# Shaping a minibinder against a Uma2 family endonuclease

The surface covered by this 67-residue minibinder combines exposed strand edges, a hydrophobic patch beside a helix, and neighboring loops. It belongs to a Uma2 family endonuclease from an Armatimonadota bacterium. All structures and outcomes here are computational predictions, untested by experiment.

Target sequence, possibly a single domain: MQTTLSTVFRKHFTRSEYHFLADSGLLRDAHYELLDGDILEKMPQKEPHGSLVMAIVFLMARLFGDEFVRCQMPVVLSNDGEPEPDVMVTNQPRTVYQNGSTPTSADARLVVVVAVSTFDYDTGDKATKYAQSGIADYWVVDVENRQLLVFRQASPSGYSMPIVLNDTDTVSPLANPNAVIPVKELLP

Starting binder: MARSIEMALRGPDGTVTARVRLTVDDPDDRVFTARSVDGDEPFALRLRIVPSDDDDPRRLVADFELL

This is the structural model for those sequences.
Amino acid sequence: MQTTLSTVFRKHFTRSEYHFLADSGLLRDAHYELLDGDILEKMPQKEPHGSLVMAIVFLMARLFGDEFVRCQMPVVLSNDGEPEPDVMVTNQPRTVYQNGSTPTSADARLVVVVAVSTFDYDTGDKATKYAQSGIADYWVVDVENRQLLVFRQASPSGYSMPIVLNDTDTVSPLANPNAVIPVKELLP
Amino acid sequence: MARSIEMALRGPDGTVTARVRLTVDDPDDRVFTARSVDGDEPFALRLRIVPSDDDDPRRLVADFELL
């Protein structure tokens, strides 16, 4: 950290400003996302996070079709929010986006995040932003405690209290209620 | 170096202190030349990735440092 007496300008970034920085080569040193006007650095992936993300991708591909599953790619929540959830099931096939467009929250049927070190953020500020954008079904895998938090009933103030499930429970996506998933398949 | 963008800058208290046009000078060091819409004299800024003001030490955010 620099200890000079420099003046610091706090910046709330729009999506266009964020993309300008990225396109100009300023964000090549790490993986970032934009949330609530903040450019946030994402930590490098470690196990068991990465293998669990892949397992969930394949599960969702079986349940929804592989054309509708995205992994660690952006979703537009607002003019100043464009996070990159670990897994997202969309209502449009990937070919819709291949011209360079990005799914919006209206395209999202399910968002799943595998939380290790970022659990408080994923269940706090990030969950609130997903709710405010209208994403109806948001799951956080709590790796440390081996449980699943299911956030539903989105409102401008956030989601309702999450449903907490363990490895003996089942869950069904709102977008595929006939799919009964043993929660243990989502846990390390 | 034709890339530029207009942004609003905020001081430490959150108030908008200037609207500027930023031109990228050095993408590797994240340095820009800033020119205020209201003023003539340019100044230099560095984009920094720093810990958030929140008590979450793993959350890093970006801001601008005056050079």

The binder's fifth strand pairs with the target backbone at T7, F9, I39 and E41, while its sheet covers target F13, F20, L21 and L26. Each mutant is made from the running best, initially the starting binder, and its edits carry forward only if it ranks better.

## The sheet face and the pairing strand

L45W enlarges a fourth-strand leucine that rests on target F9. The mutant ranks worse. It has no reliably predicted pose, but tryptophan may be too bulky here.

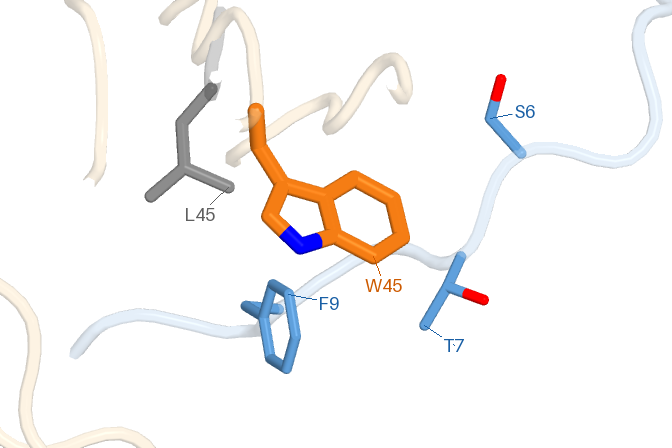
L45W beside target S6, T7 and F9, with the old side chain gray, the new one orange and target residues blue. Dashes in these pictures mark polar contacts in a single prediction; the discussion ignores those that don't recur across predictions.

S4F+L47I+R58H alters a loop serine grazing target F20, a leucine against target L21 and an arginine against target S117. This combination underperforms in silico. Its placement is uncertain, and no single edit can be blamed.

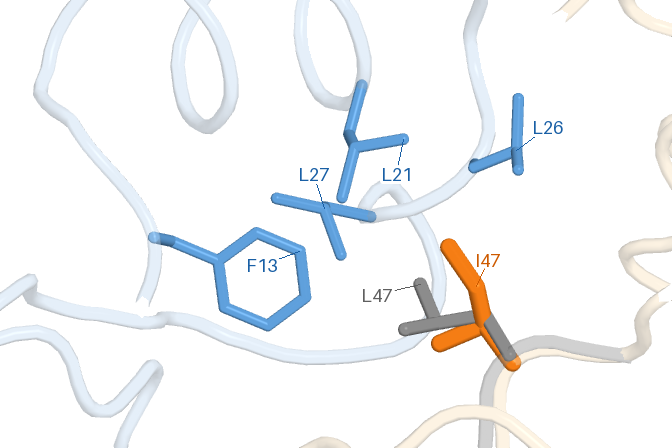
L47I with target F13, L21, L26 and L27.

In F32W+L45D+D53R, the original phenylalanine covers target L21 and L26, the leucine meets target F9, and the aspartate forms a salt bridge with target R10. The mutant ranks far worse, with no dependable pose. Crowding, a charge on a nonpolar surface and repulsion between arginines could each contribute.

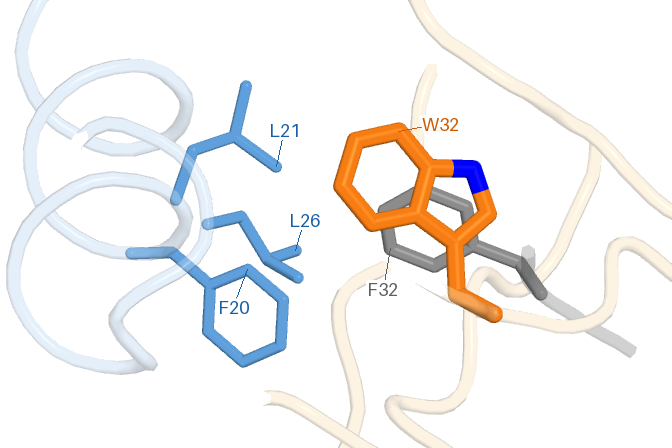
F32W with target F20, L21 and L26.

L60P+V61G changes the fifth strand, where L60 shares a backbone hydrogen bond with target E41 and V61 touches target L40. The modelled interface deteriorates sharply, leaving no convincing arrangement. Proline lacks an amide hydrogen and glycine is flexible, so strand pairing probably suffers.

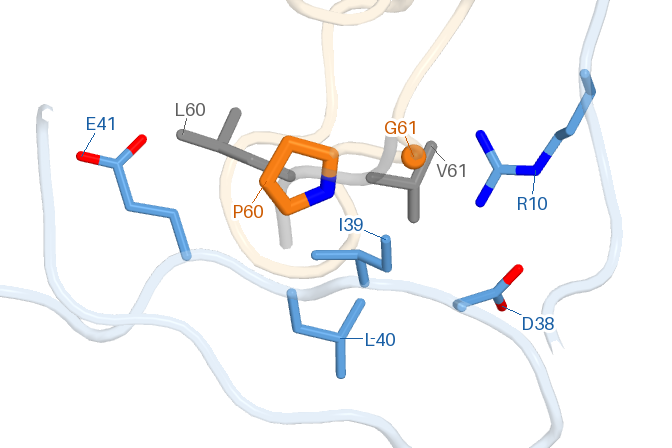
L60P+V61G with target R10 and D38 through E41.

P12L replaces a loop proline that only brushes target V8. The ranking is essentially unchanged. Although the binder shifts, leucine remains just as peripheral.

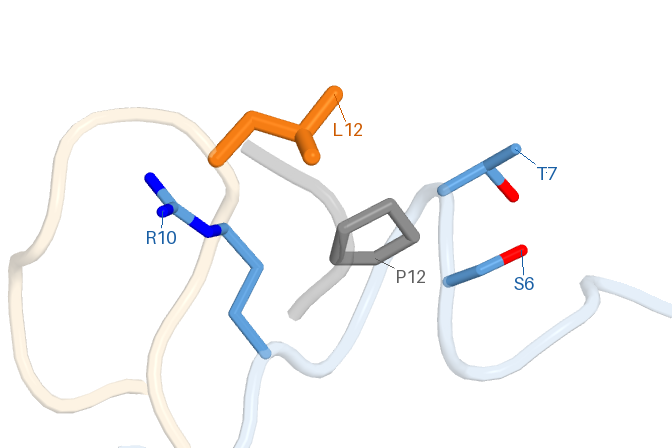
P12L with target S6, T7 and R10.

I49L moves the branch point of a fourth-strand side chain lying against target Y32. The modelled interface improves, and this becomes the running best. L49 now meets target F13, and the binder repositions: its L47 reaches target F9, while its L60 gives up target E41. Leucine's shape may let the sheet settle more comfortably.

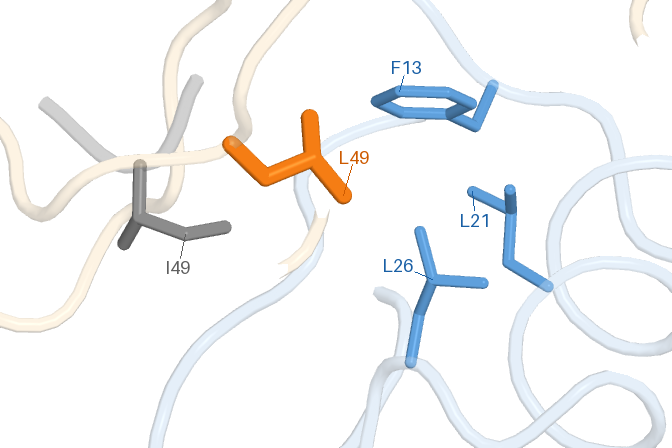
I49L with target F13, L21 and L26.

## The target helix and the strand edges

M7A shortens a first-strand methionine lying along target K11 and E17. The modelled interaction gets weaker. Alanine keeps no consistent contact, presumably because it cannot reach the nonpolar stems of these charged residues.

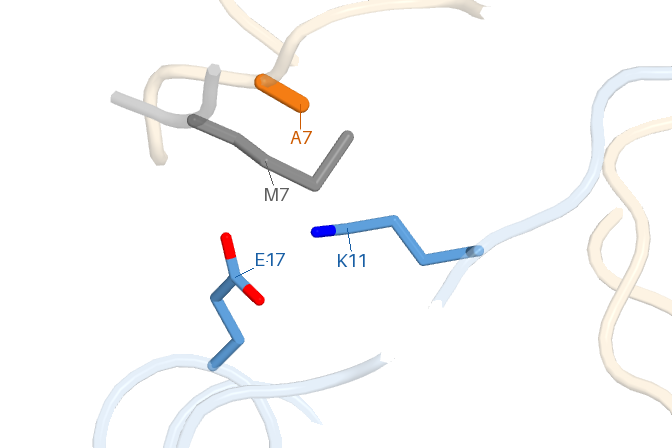
M7A with target K11 and E17.

R58Y+L60Y replaces two strand-pairing residues. In the running best, R58 pairs with target E41 and touches target Y121, while L60 pairs with target I39 and touches target Y32. The mutant ranks worse. Y58 moves to target M43, S117 and T118, and Y60 pairs with target E41, suggesting a return toward the starting strand alignment.

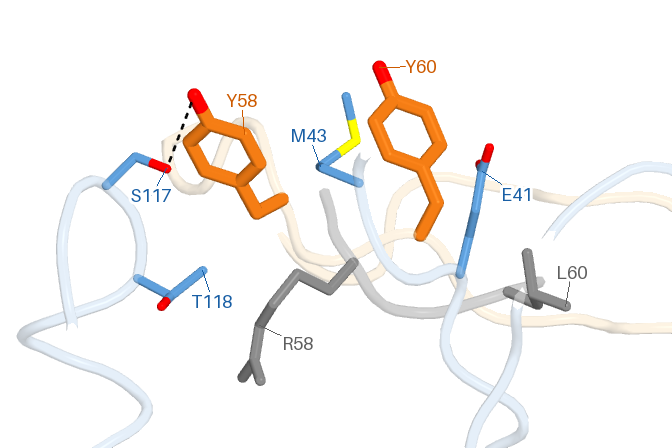
R58Y+L60Y with target E41, M43, S117 and T118.

R3M+P27S+L60K changes that same leucine, an arginine skimming target F20, and a loop proline against target G25 and L26. It underperforms badly in silico. M3 stays marginal, S27 disengages, and K60 lies against target E41, which loses its backbone bond to binder R58. Lost nonpolar packing and strand pairing may both matter.

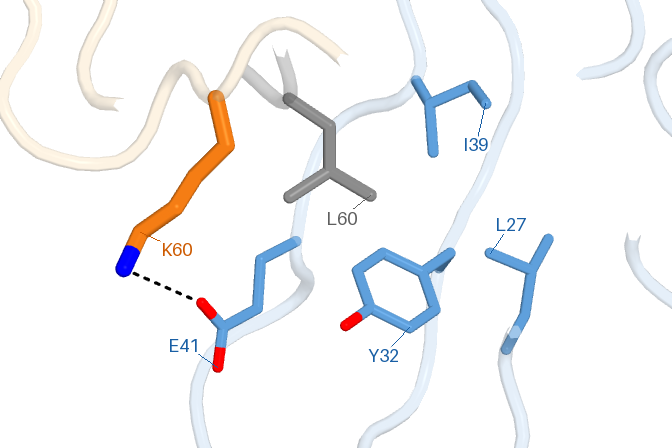
L60K with target L27, Y32, I39 and E41.

I5T+M7F+L60R edits I5, which sits on target helix residues S16, E17 and F20, along with M7 on target K11 and E17, and L60 on target Y32 and I39. Together these edits are expected to hurt. F7 adds target F13, F20 and L21, and R60 forms a salt bridge with target E41, but T5 retains only target F20. The new contacts apparently fail to repay those lost.

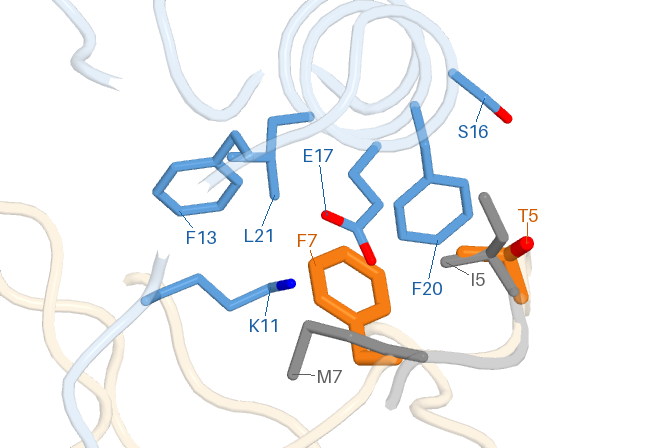
I5T+M7F with target K11, F13, S16, E17, F20 and L21.

E6D+L22E+F64V alters two residues that graze target E17 and F20, respectively, plus F64, which pairs with target T7 and rests on target F9. The modelled interface deteriorates greatly, and no trustworthy pose emerges. Losing the aromatic ring or destabilizing the binder's sheet could be responsible.

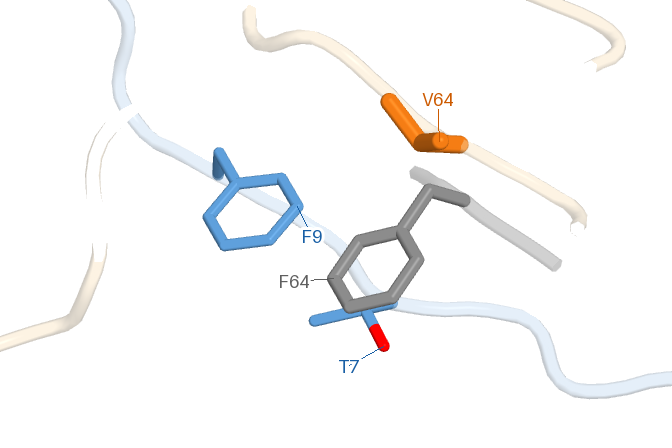
F64V with target T7 and F9.

## The loops at the rim

R30W+D56W replaces an arginine that touches target L26 and bonds to target D29 and Y32, and a loop aspartate that scarcely reaches target L40. The mutant outperforms the running best in silico and takes its place. W30 keeps only target L26, while W56 spreads across target E41, K42, M43, P44 and S117. The pose shifts, and binder R3 gains a salt bridge with target D23. The broad packing of W56 is a plausible cause, though neither edit is tested alone.

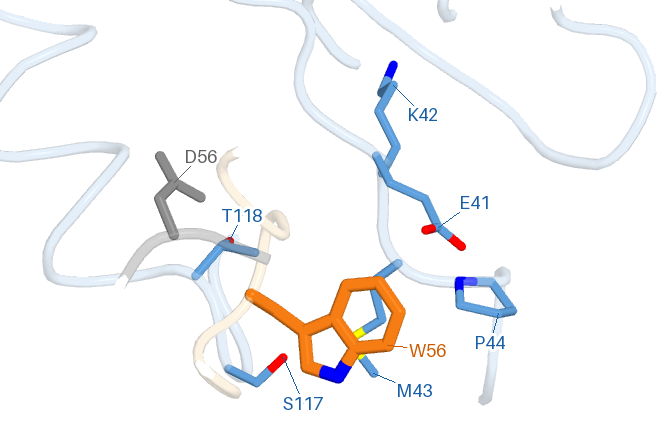
D56W with target E41 through P44, S117 and T118.

V24Q puts a polar side chain on the second strand, where valine contacts target F20, S24 and L26. The modelled interaction weakens. Glutamine hydrogen-bonds to the backbone of target S24, but binder F32 loses target L21 and L26. The bond seems a poor trade for hydrophobic packing.

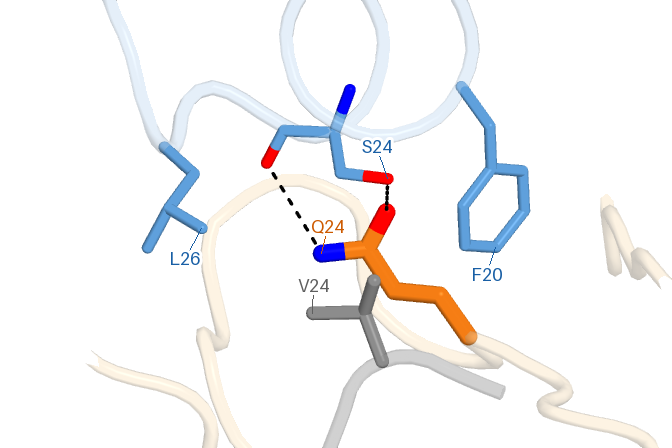
V24Q with target F20, S24 and L26.

## The target's N-terminal strand and the periphery

L9V shortens a first-strand leucine resting on target F9. The mutant ranks far worse. Valine touches target L5 instead, and binder L45 also loses target F9. Leucine's reach probably holds this hydrophobic cluster together.

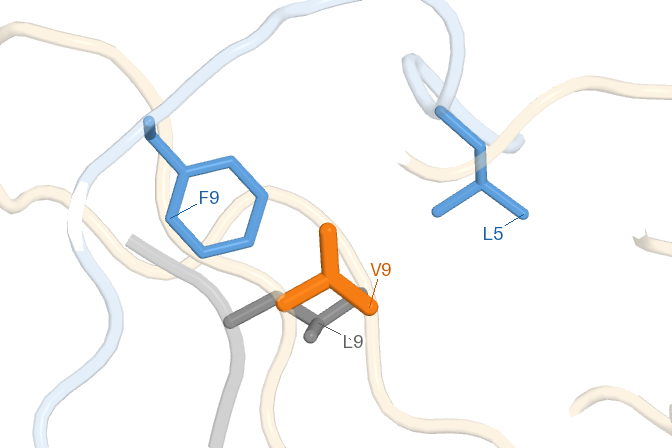
L9V with target L5 and F9.

R10Y replaces a binder arginine now only lightly touching target V8, F9 and R10. The modelled interface holds about level. Tyrosine lies against target R10 and K11 and makes a backbone bond with the former, so the added contacts do not explain the outcome.

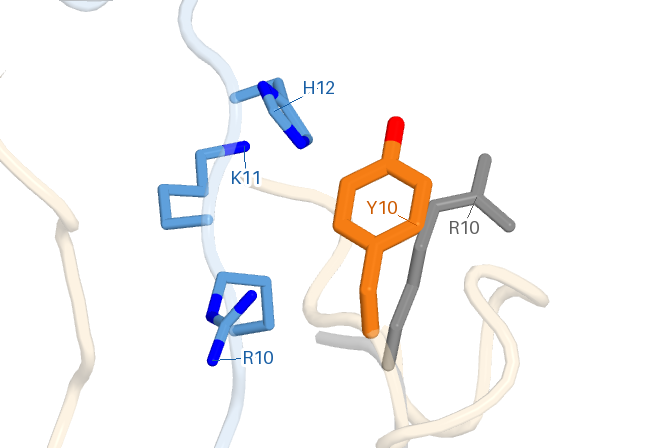
Binder edit R10Y with target R10, K11 and H12.

S36D adds charge at a third-strand position with no persistent target contact. It is expected neither to help nor to hurt. Aspartate also stays clear of the target, and a new salt bridge between binder D28 and target R28 brings no evident benefit.

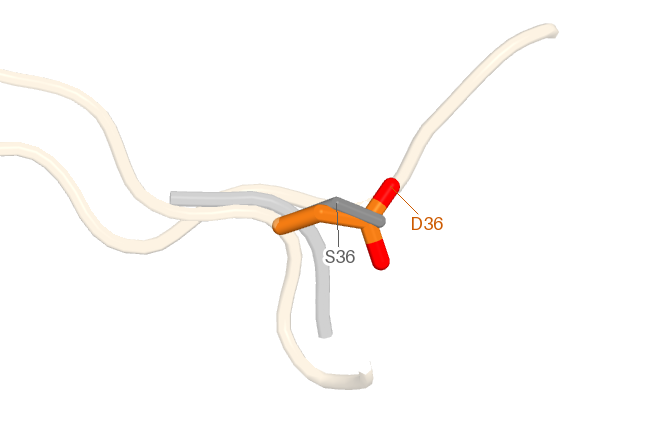
S36D, with no target residue near enough to draw.

A8E+T17V+S52A changes an alanine grazing target K11, a second-strand threonine grazing target F9, and a loop serine without lasting contact. The modelled interaction gets stronger, and all three edits are kept. V17 now packs against target F9, while E8 remains marginal and A52 unengaged. Replacing a hydroxyl with a methyl beside the aromatic ring may explain the gain, but that edit is not isolated.

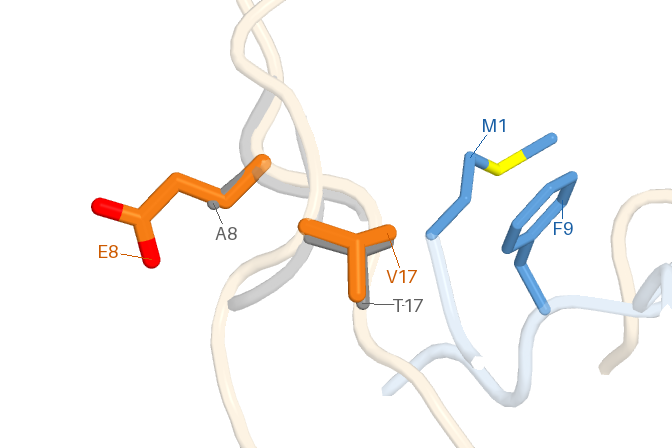
A8E+T17V with target M1 and F9.

## The whole interface

The overall best design carries A8E+T17V+R30W+I49L+S52A+D56W. It ranks far better than the start, and its interface is predicted with confidence.

Final binder: MARSIEMELRGPDGTVVARVRLTVDDPDDWVFTARSVDGDEPFALRLRLVPADDDWPRRLVADFELL

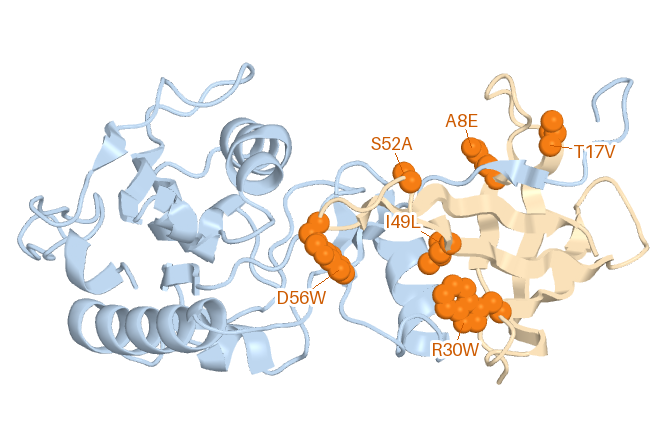
The final complex, with the target pale blue, the binder pale orange and side chains that differ from the start as orange spheres.

The predictions favor a closely fitted nonpolar face. Binder L9, V17 and L45 surround target F9 with aliphatic side chains. Binder I5, V24, F32 and L47 cover the target helix and adjoining patch, M7 supplies reach toward target K11 and E17, and leucine is preferred to isoleucine at binder position 49.

They also favor an intact fifth strand, with binder R58, L60, A62, F64 and L66 pairing with target E41, I39, K11, F9 and T7, respectively. At the rim, the best design lays W56 over target E41 through P44, and its R3, R58 and R59 meet acidic target residues.

The modelled results argue against shortening binder positions 7 and 9, putting glutamine at 24, or putting tryptophan at 45. Every mutant that replaces L60 also ranks worse, although always alongside other edits. An extra hydrogen bond or salt bridge is not expected to help when it costs established hydrophobic packing.